Side-chain swaps in a minibinder against a restriction enzyme domain protein

The target is a Bacteroidota protein containing a type I restriction enzyme R protein N-terminal domain, modelled with this sequence: MQWFKTRENEGKKEVFDPVRRKYVALTPEEEVRQTTLYQLITDLEMPSGLISVEHSLRLNQLDKRCDIVVFSPEAKPLMIVECKAKHIPVTQAVLDQASRYNMALQVRYLLLTNGYVQYCIQYDYLNDKIYFLDHIPEYKSMLKLDSESKNPTL

The starting design is an 89-residue minibinder: LNFSKEELAFHLMFKAMARHEVSSVEELLKLVKKAAERFFEENGVSEKEREEFRRYLDSPEAEKVARSFMEFLRRYFGGNYGRRSRRSQ

Co-folded model of the target and the binder:
Amino acid sequence: MQWFKTRENEGKKEVFDPVRRKYVALTPEEEVRQTTLYQLITDLEMPSGLISVEHSLRLNQLDKRCDIVVFSPEAKPLMIVECKAKHIPVTQAVLDQASRYNMALQVRYLLLTNGYVQYCIQYDYLNDKIYFLDHIPEYKSMLKLDSESKNPTL
Amino acid sequence: LNFSKEELAFHLMFKAMARHEVSSVEELLKLVKKAAERFFEENGVSEKEREEFRRYLDSPEAEKVARSFMEFLRRYFGGNYGRRSRRSQ
């Protein structure tokens, strides 16, 4: 998998997205998204086939789009990732927005980033508890089931 | 500093929650004040900027940010997913 392949198309810079397998506009936010995808796949061993970029969901009868969703091998949403352009602050407002998406998907992990900072939260639905993480976990670590999770063993 | 005061406060609150169980706005602000001093030392923050941030942390604006952060933990996760728990809840 090659990363950060760029081209110009009619005077506009584009970057190849190996997850979507196409060229997309190279905006400041897209640069952060591609860097984040690189980290998730290469450093954290998340399978590229279980990642959706610009994922569409329905929330309270509105169509919404999450930047990145990482799925479990059972095709359940495991992590939501929200990417901002590098100079956009990641503050309470961003956390609030991402948490509203989680009401629909009920993922175990939330990652917020602008490429300068990264904030990762783990949800424990069994104990109604949140963990603020000091790192982004590897995919295999994310797959460890908590007792009586949202998606219990059948 | 690459952070505005609100950004730095949020950053330090997040780090405090990663290392401690926090039950009140007062406790959170106390931890953030301690973390701010460590952050200043590690990042070579000028004395002028340190004093500006210390004043910010004692302001009503910082208290509002800390309350919003604690209400987030209660409102967005606890209200929809039950009560927030430290070991015993």

The site on the target combines a helix bearing Gln92, Leu95 and Ser99 with strands bearing Tyr119, Ile130 and Phe132. The binder covers this largely hydrophobic surface with its first and fourth helices, nearby loops and a strand near its C terminus. Below, residues numbered 89 or higher are the target's, and the rest are the binder's.

All structures and binding changes here are computed, not measured in a lab. Each variant is made from the baseline, the best design so far, and compared with it.

What does F10Y do in the first helix?

Prediction: Affinity is lower. Phe10 lies against the target's Val90, Thr91, Gln92, Leu95 and Tyr119. Tyrosine adds a hydrogen bond to Gln92 but loses Val90 and Tyr119, suggesting that a snug nonpolar fit is worth more here than the polar bond.

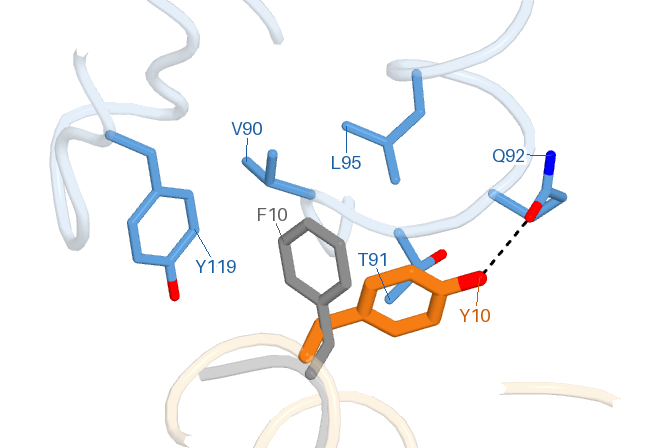
F10Y beside Val90, Gln92, Leu95 and Tyr119, with the old side chain gray, the new one orange and target residues blue. Each close-up shows one of several predicted models, with close polar atoms joined by dashes; the discussion ignores those that don't recur across predictions.

What about H11V, one position along?

Prediction: Affinity is much lower. His11 hydrogen-bonds to the target's Tyr119, whereas valine, with no polar group on its side chain, can only rest against it. The lost bond may be part of the cost.

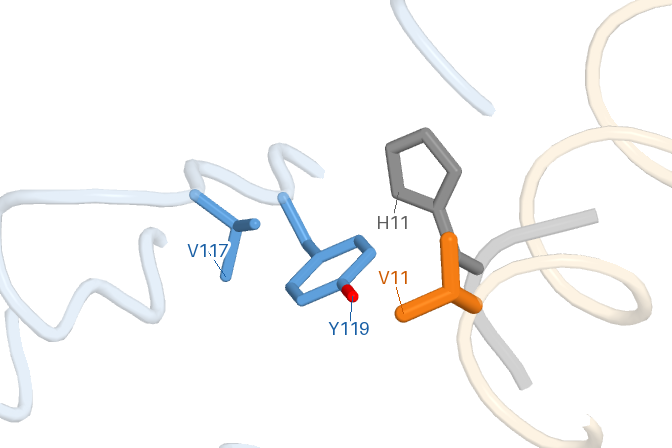
H11V with the target's Val117 and Tyr119.

How does F14W+M17Q fare in the same helix?

Prediction: This variant has lower predicted affinity. Trp14 keeps the contacts of Phe14 with Tyr119, Ile121 and Phe132, trades Cys120 for Leu95, and hydrogen-bonds to the Leu133 backbone. The more polar Gln17 touches Phe132 as methionine does. The binder also shifts on the target, and neither swap can be blamed alone.

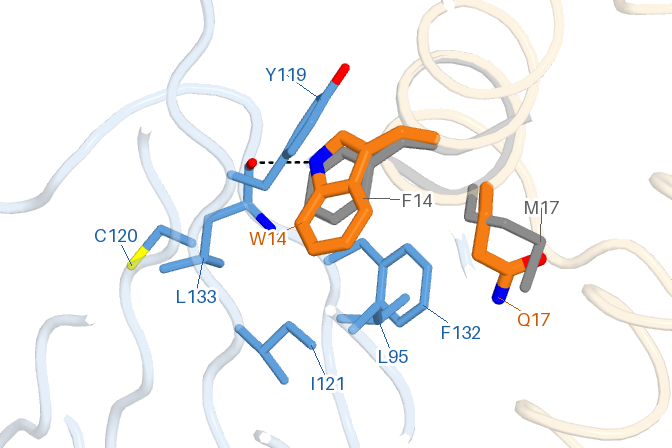
F14W+M17Q near the target's Leu95, Tyr119, Phe132 and Leu133.

And E7D+F14W?

Prediction: Affinity comes out lower. The shorter Asp7 still meets the target's Pro89, Trp14 again exchanges Cys120 for Leu95, and the binder's Phe3 leaves Val117. Both tryptophan variants lose ground, so the ring may be too bulky, though it is not tested alone.

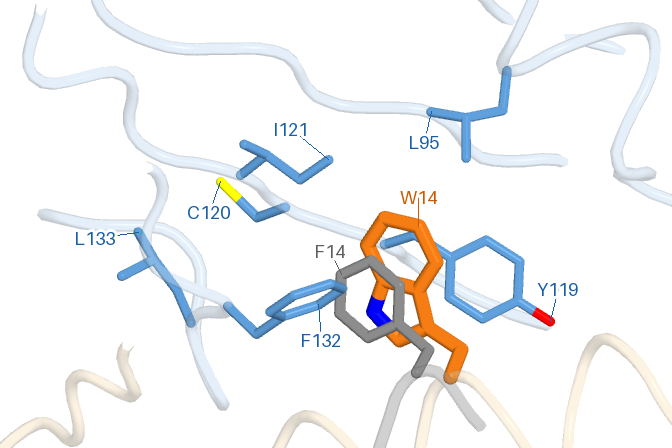
F14W among the target's Leu95, Tyr119, Cys120 and Phe132.

What happens with F72M in the fourth helix?

Prediction: Affinity is higher, and this variant becomes the baseline. Phe72 contacts Leu95 and Ser99 on the target's helix, while methionine keeps Leu95 and reaches Gln92 and Asp96 in place of Ser99. The binder's Ser68 and Phe69 also engage Gln92, and Ala18 meets Asp134. A flexible chain plausibly lets the helices settle together better than a rigid ring does.

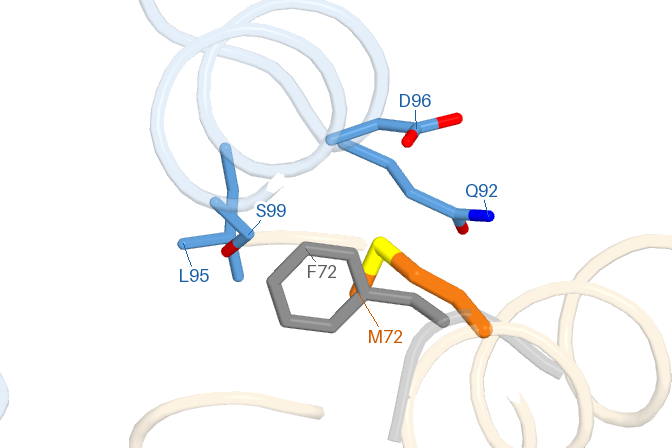
F72M with the target's Gln92, Leu95, Asp96 and Ser99.

How does M72L+Y81R compare?

Prediction: The pair lowers predicted affinity. Branched Leu72 holds Leu95 and Asp96 but misses Gln92. In the binder's strand, Tyr81 leans on the target's Ile130, whereas arginine finds no lasting partner. The binder moves, and Asn80 loses its backbone hydrogen bond with Ile130. Either swap could be responsible.

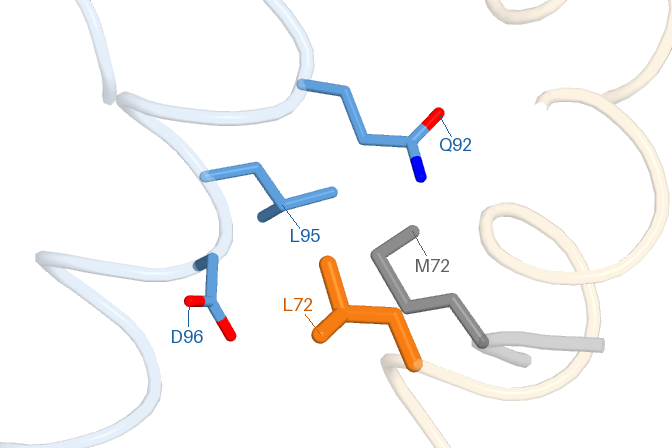
M72L with the target's Gln92, Leu95 and Asp96.

What does F14I+L73F do across the two helices?

Prediction: Affinity is lower than the baseline's. Ile14 retains Tyr119 and Phe132 but gives up Cys120 and Ile121. Phe73 adds Ile130 to leucine's contact with Phe132. As the binder repositions, Gly82 loses its backbone bond to Ile130 and Arg84 lets go of Gln122 and Tyr131, so the cost may lie in the disturbed strand.

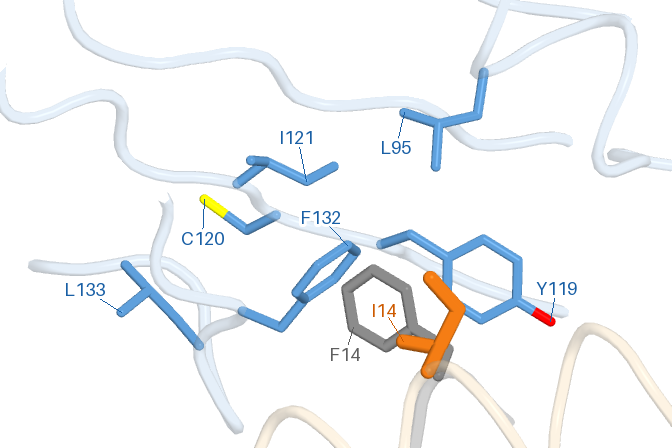
F14I near the target's Tyr119, Cys120, Ile121 and Phe132.

What about R75N in the fourth helix?

Prediction: Lower affinity results. Neither arginine nor asparagine holds a consistent target contact here, so direct contacts do not explain it. The effect may be indirect: the binder shifts, Ser68 loses its hydrogen bond to Gln92, and Met72 leaves Gln92 and Asp96.

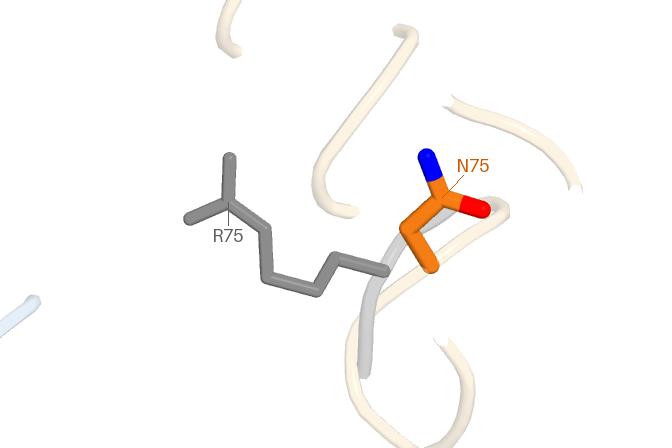
R75N, with the old binder overlaid on the new pose and no target residue near enough to draw.

How does F14M fare?

Prediction: Affinity is essentially unchanged, and the baseline keeps Phe14. Methionine preserves the contacts with Tyr119, Ile121 and Phe132 and replaces Cys120 with Leu95. This hydrophobic patch apparently does not require an aromatic ring.

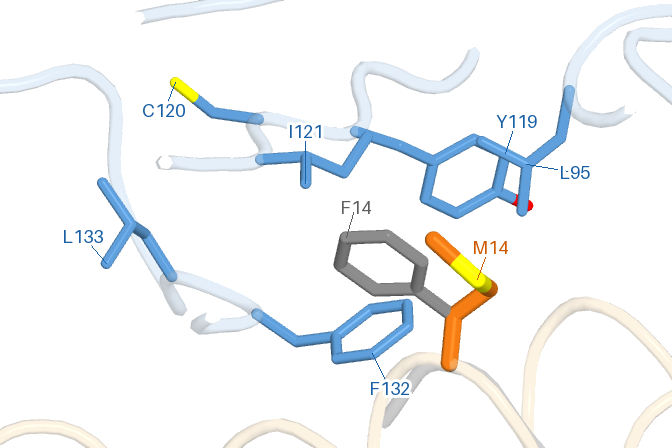
F14M among the target's Leu95, Tyr119, Ile121 and Phe132.

What happens with H11T+F14V?

Prediction: Affinity is far lower. Thr11 still hydrogen-bonds to Tyr119, so that bond alone is not enough. Val14 loses Cys120 and Ile121, as isoleucine does. Short, beta-branched residues fill less space and tend to suit helices poorly, which could matter at either position.

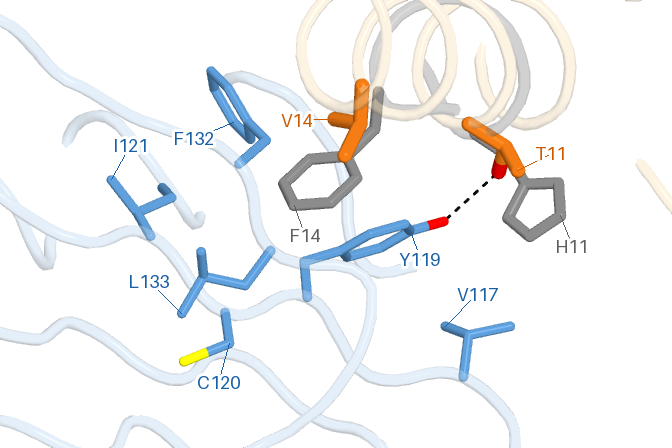
H11T+F14V with the target's Val117, Tyr119, Ile121 and Phe132.

And F14M+R83H, in the first helix and the strand?

Prediction: Affinity is higher, and both swaps enter the baseline. Met14 sits against Leu95, Tyr119 and Phe132, without the ring's contacts to Cys120 and Ile121. Arg83 only grazes Tyr131, and His83 only grazes Tyr131 and Phe132. Elsewhere, His11 gains Val117, Tyr76 gains Ile130 and Tyr81 gains Phe132. Since F14M alone is neutral, His83 seems to help, at least alongside Met14, though its own faint contacts do not show why.

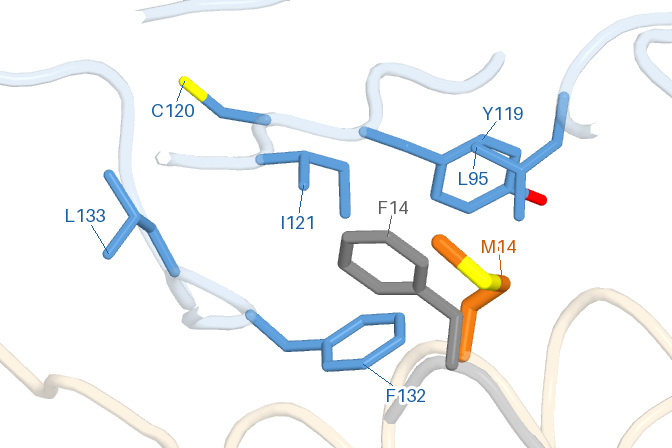
F14M beside the target's Leu95, Tyr119 and Phe132.

What does N2I+G82L do at opposite ends of the binder?

Prediction: Together they give lower predicted affinity. Asn2 hydrogen-bonds to the target's Tyr116, while isoleucine makes no stable contact. Gly82 pairs backbone to backbone with Ile130 and Phe132, as neighboring strands do in a sheet, but leucine merely brushes them. Both losses could contribute.

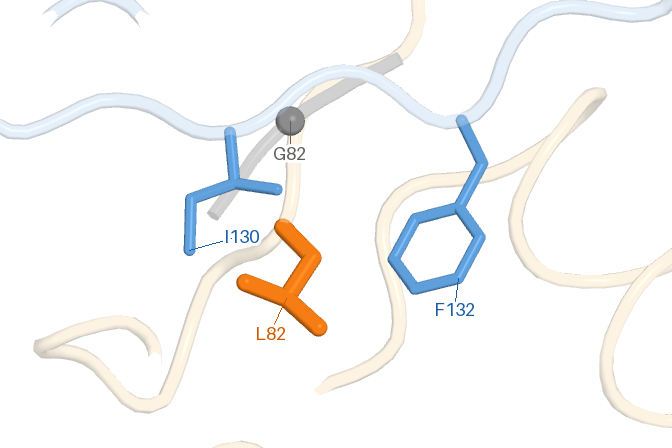
G82L with the target's Ile130 and Phe132, the old binder overlaid on the new pose.

How does F10M+R84Y compare?

Prediction: Affinity falls a long way. Met10 keeps most of phenylalanine's partners but loses Val90. Arg84 hydrogen-bonds to Gln122, lies along Tyr131 and Leu133, and pairs its backbone with Phe132 and Asp134. Tyrosine has only glancing contacts. The loosened strand is a plausible cause, but the swaps are not separated.

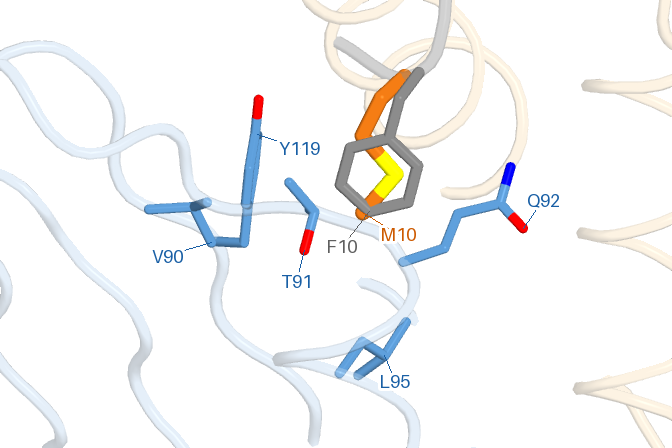
F10M among the target's Val90, Gln92, Leu95 and Tyr119.

What about M17W in the first helix?

Prediction: This swap makes predicted affinity much lower. Tryptophan adds Ile130 to methionine's contact with Phe132, but the binder shifts, parting His11 from Val117, Ala18 from Asp134 and Leu73 from Phe132. The large ring probably crowds an already occupied space.

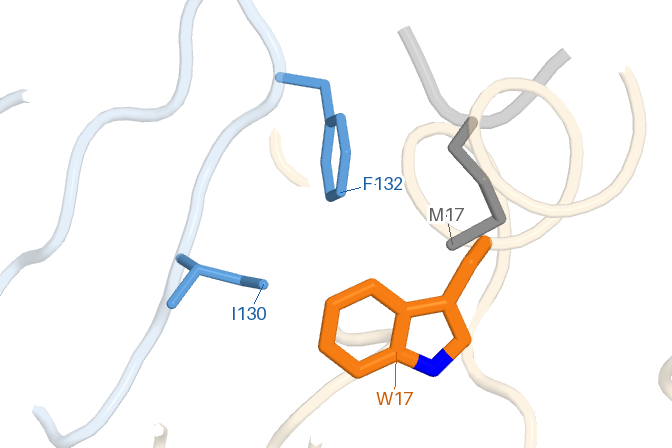
M17W with the target's Ile130 and Phe132.

What happens with F10N?

Prediction: Affinity is far below the baseline's. Asparagine hydrogen-bonds to Gln92 but abandons Val90, Thr91, Leu95 and Tyr119. As with tyrosine, a bond to Gln92 appears unable to repay lost hydrophobic packing.

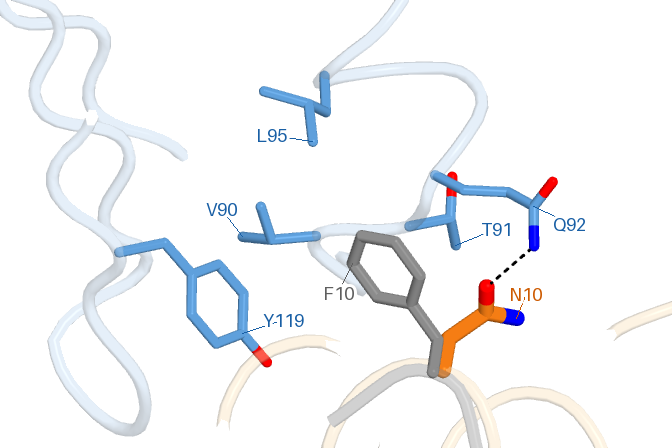
F10N near the target's Val90, Thr91, Gln92, Leu95 and Tyr119.

How does F3H fare in the N-terminal loop?

Prediction: Affinity is lower. Phe3 rests on the target's Tyr116 and Val117, and the more polar histidine holds neither. No other contact changes, which suggests that this small hydrophobic patch contributes in its own right.

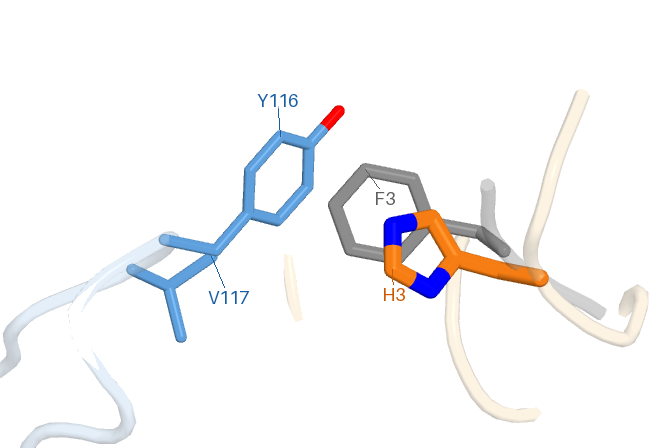
F3H with the target's Tyr116 and Val117.

What does F69L+F77Y do in the fourth helix and the loop after it?

Prediction: The variant has much lower predicted affinity. Phe69 makes a backbone hydrogen bond to Gln92, while Leu69 only skims Gln92 and Leu95. Phe77 nestles among Met103, Tyr125, Asp128, Lys129 and Ile130. Tyrosine keeps just Ile130 of these, meeting Tyr123 and hydrogen-bonding to Ser99 instead. The binder's Tyr76 and Asn80 lose hydrogen bonds too. The hydroxyl may redirect the loop, although Leu69 could share the blame.

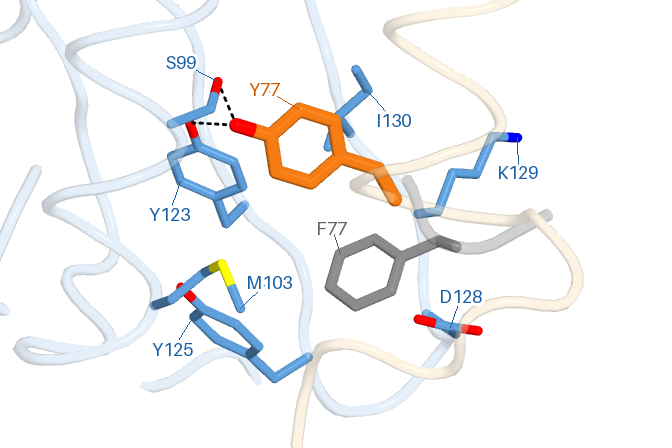
F77Y among the target's Ser99, Met103, Tyr123, Tyr125 and Ile130.

And F69Y+R84K?

Prediction: Affinity is lower. Tyr69 touches Gln92 without the earlier backbone bond. Lys84 reproduces arginine's contacts, including the strand pairing, but neighboring Ser85 loses its hydrogen bond to Asp134. These modest changes do not single out either swap.

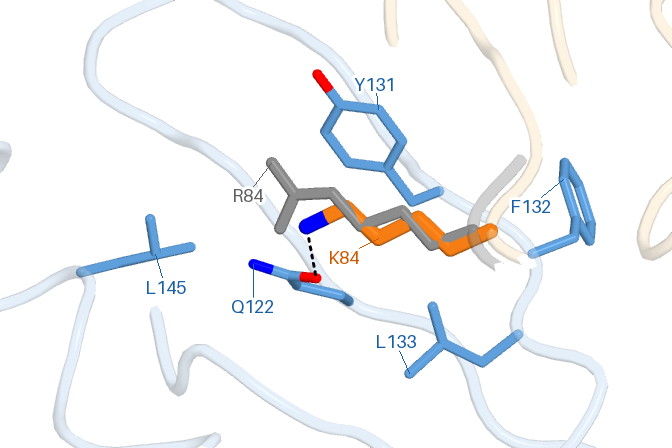
R84K with the target's Gln122, Tyr131, Phe132 and Leu133.

The best design overall carries F14M+F72M+R83H, with a confidently modelled interface and much higher predicted affinity than the start: LNFSKEELAFHLMMKAMARHEVSSVEELLKLVKKAAERFFEENGVSEKEREEFRRYLDSPEAEKVARSFMEMLRRYFGGNYGHRSRRSQ

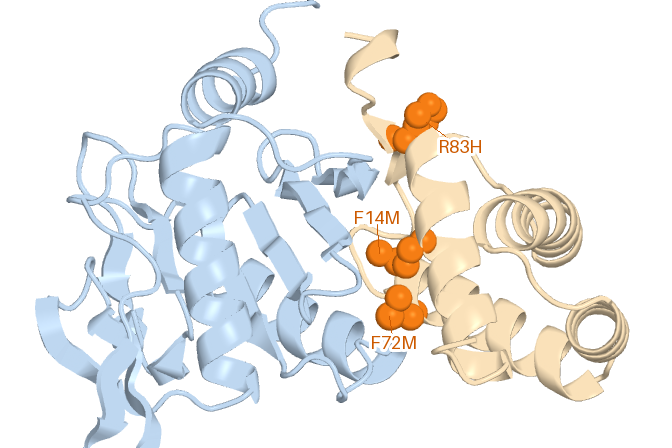
The final complex, with the target pale blue, the binder pale orange and the side chains from F14M+F72M+R83H as orange spheres.

For this target, the predictions favor a first helix with closely fitted hydrophobic side chains. Phe10 spans the surface between the target's Val90, Leu95 and Tyr119, with His11 hydrogen-bonded to Tyr119 beside it. Position 14 takes methionine or phenylalanine, and Met17 covers the target's Phe132. Ahead of the helix, polar Asn2 and aromatic Phe3 hold the target's Tyr116.

In the fourth helix they favor flexible methionine at 72 and arginine at 75, which forms a salt bridge with the target's Asp96 in the final model. Aromatic Tyr76 and Phe77 then cover Met103 and Ile130. The binder's strand pairs with the target's backbone from Ile130 to Asp134 through small Gly82 and long-chained Arg84, with histidine favored between them alongside Met14.

The predictions argue against tryptophan at 17, valine at 11 and more polar residues at 3 or 10. Less certainly, because the swaps come in pairs, they also disfavor tryptophan or beta-branched residues at 14, tyrosine at 77 and changes that loosen the strand pairing. Across the site, they favor keeping well-fitted nonpolar packing over trading it for a new hydrogen bond.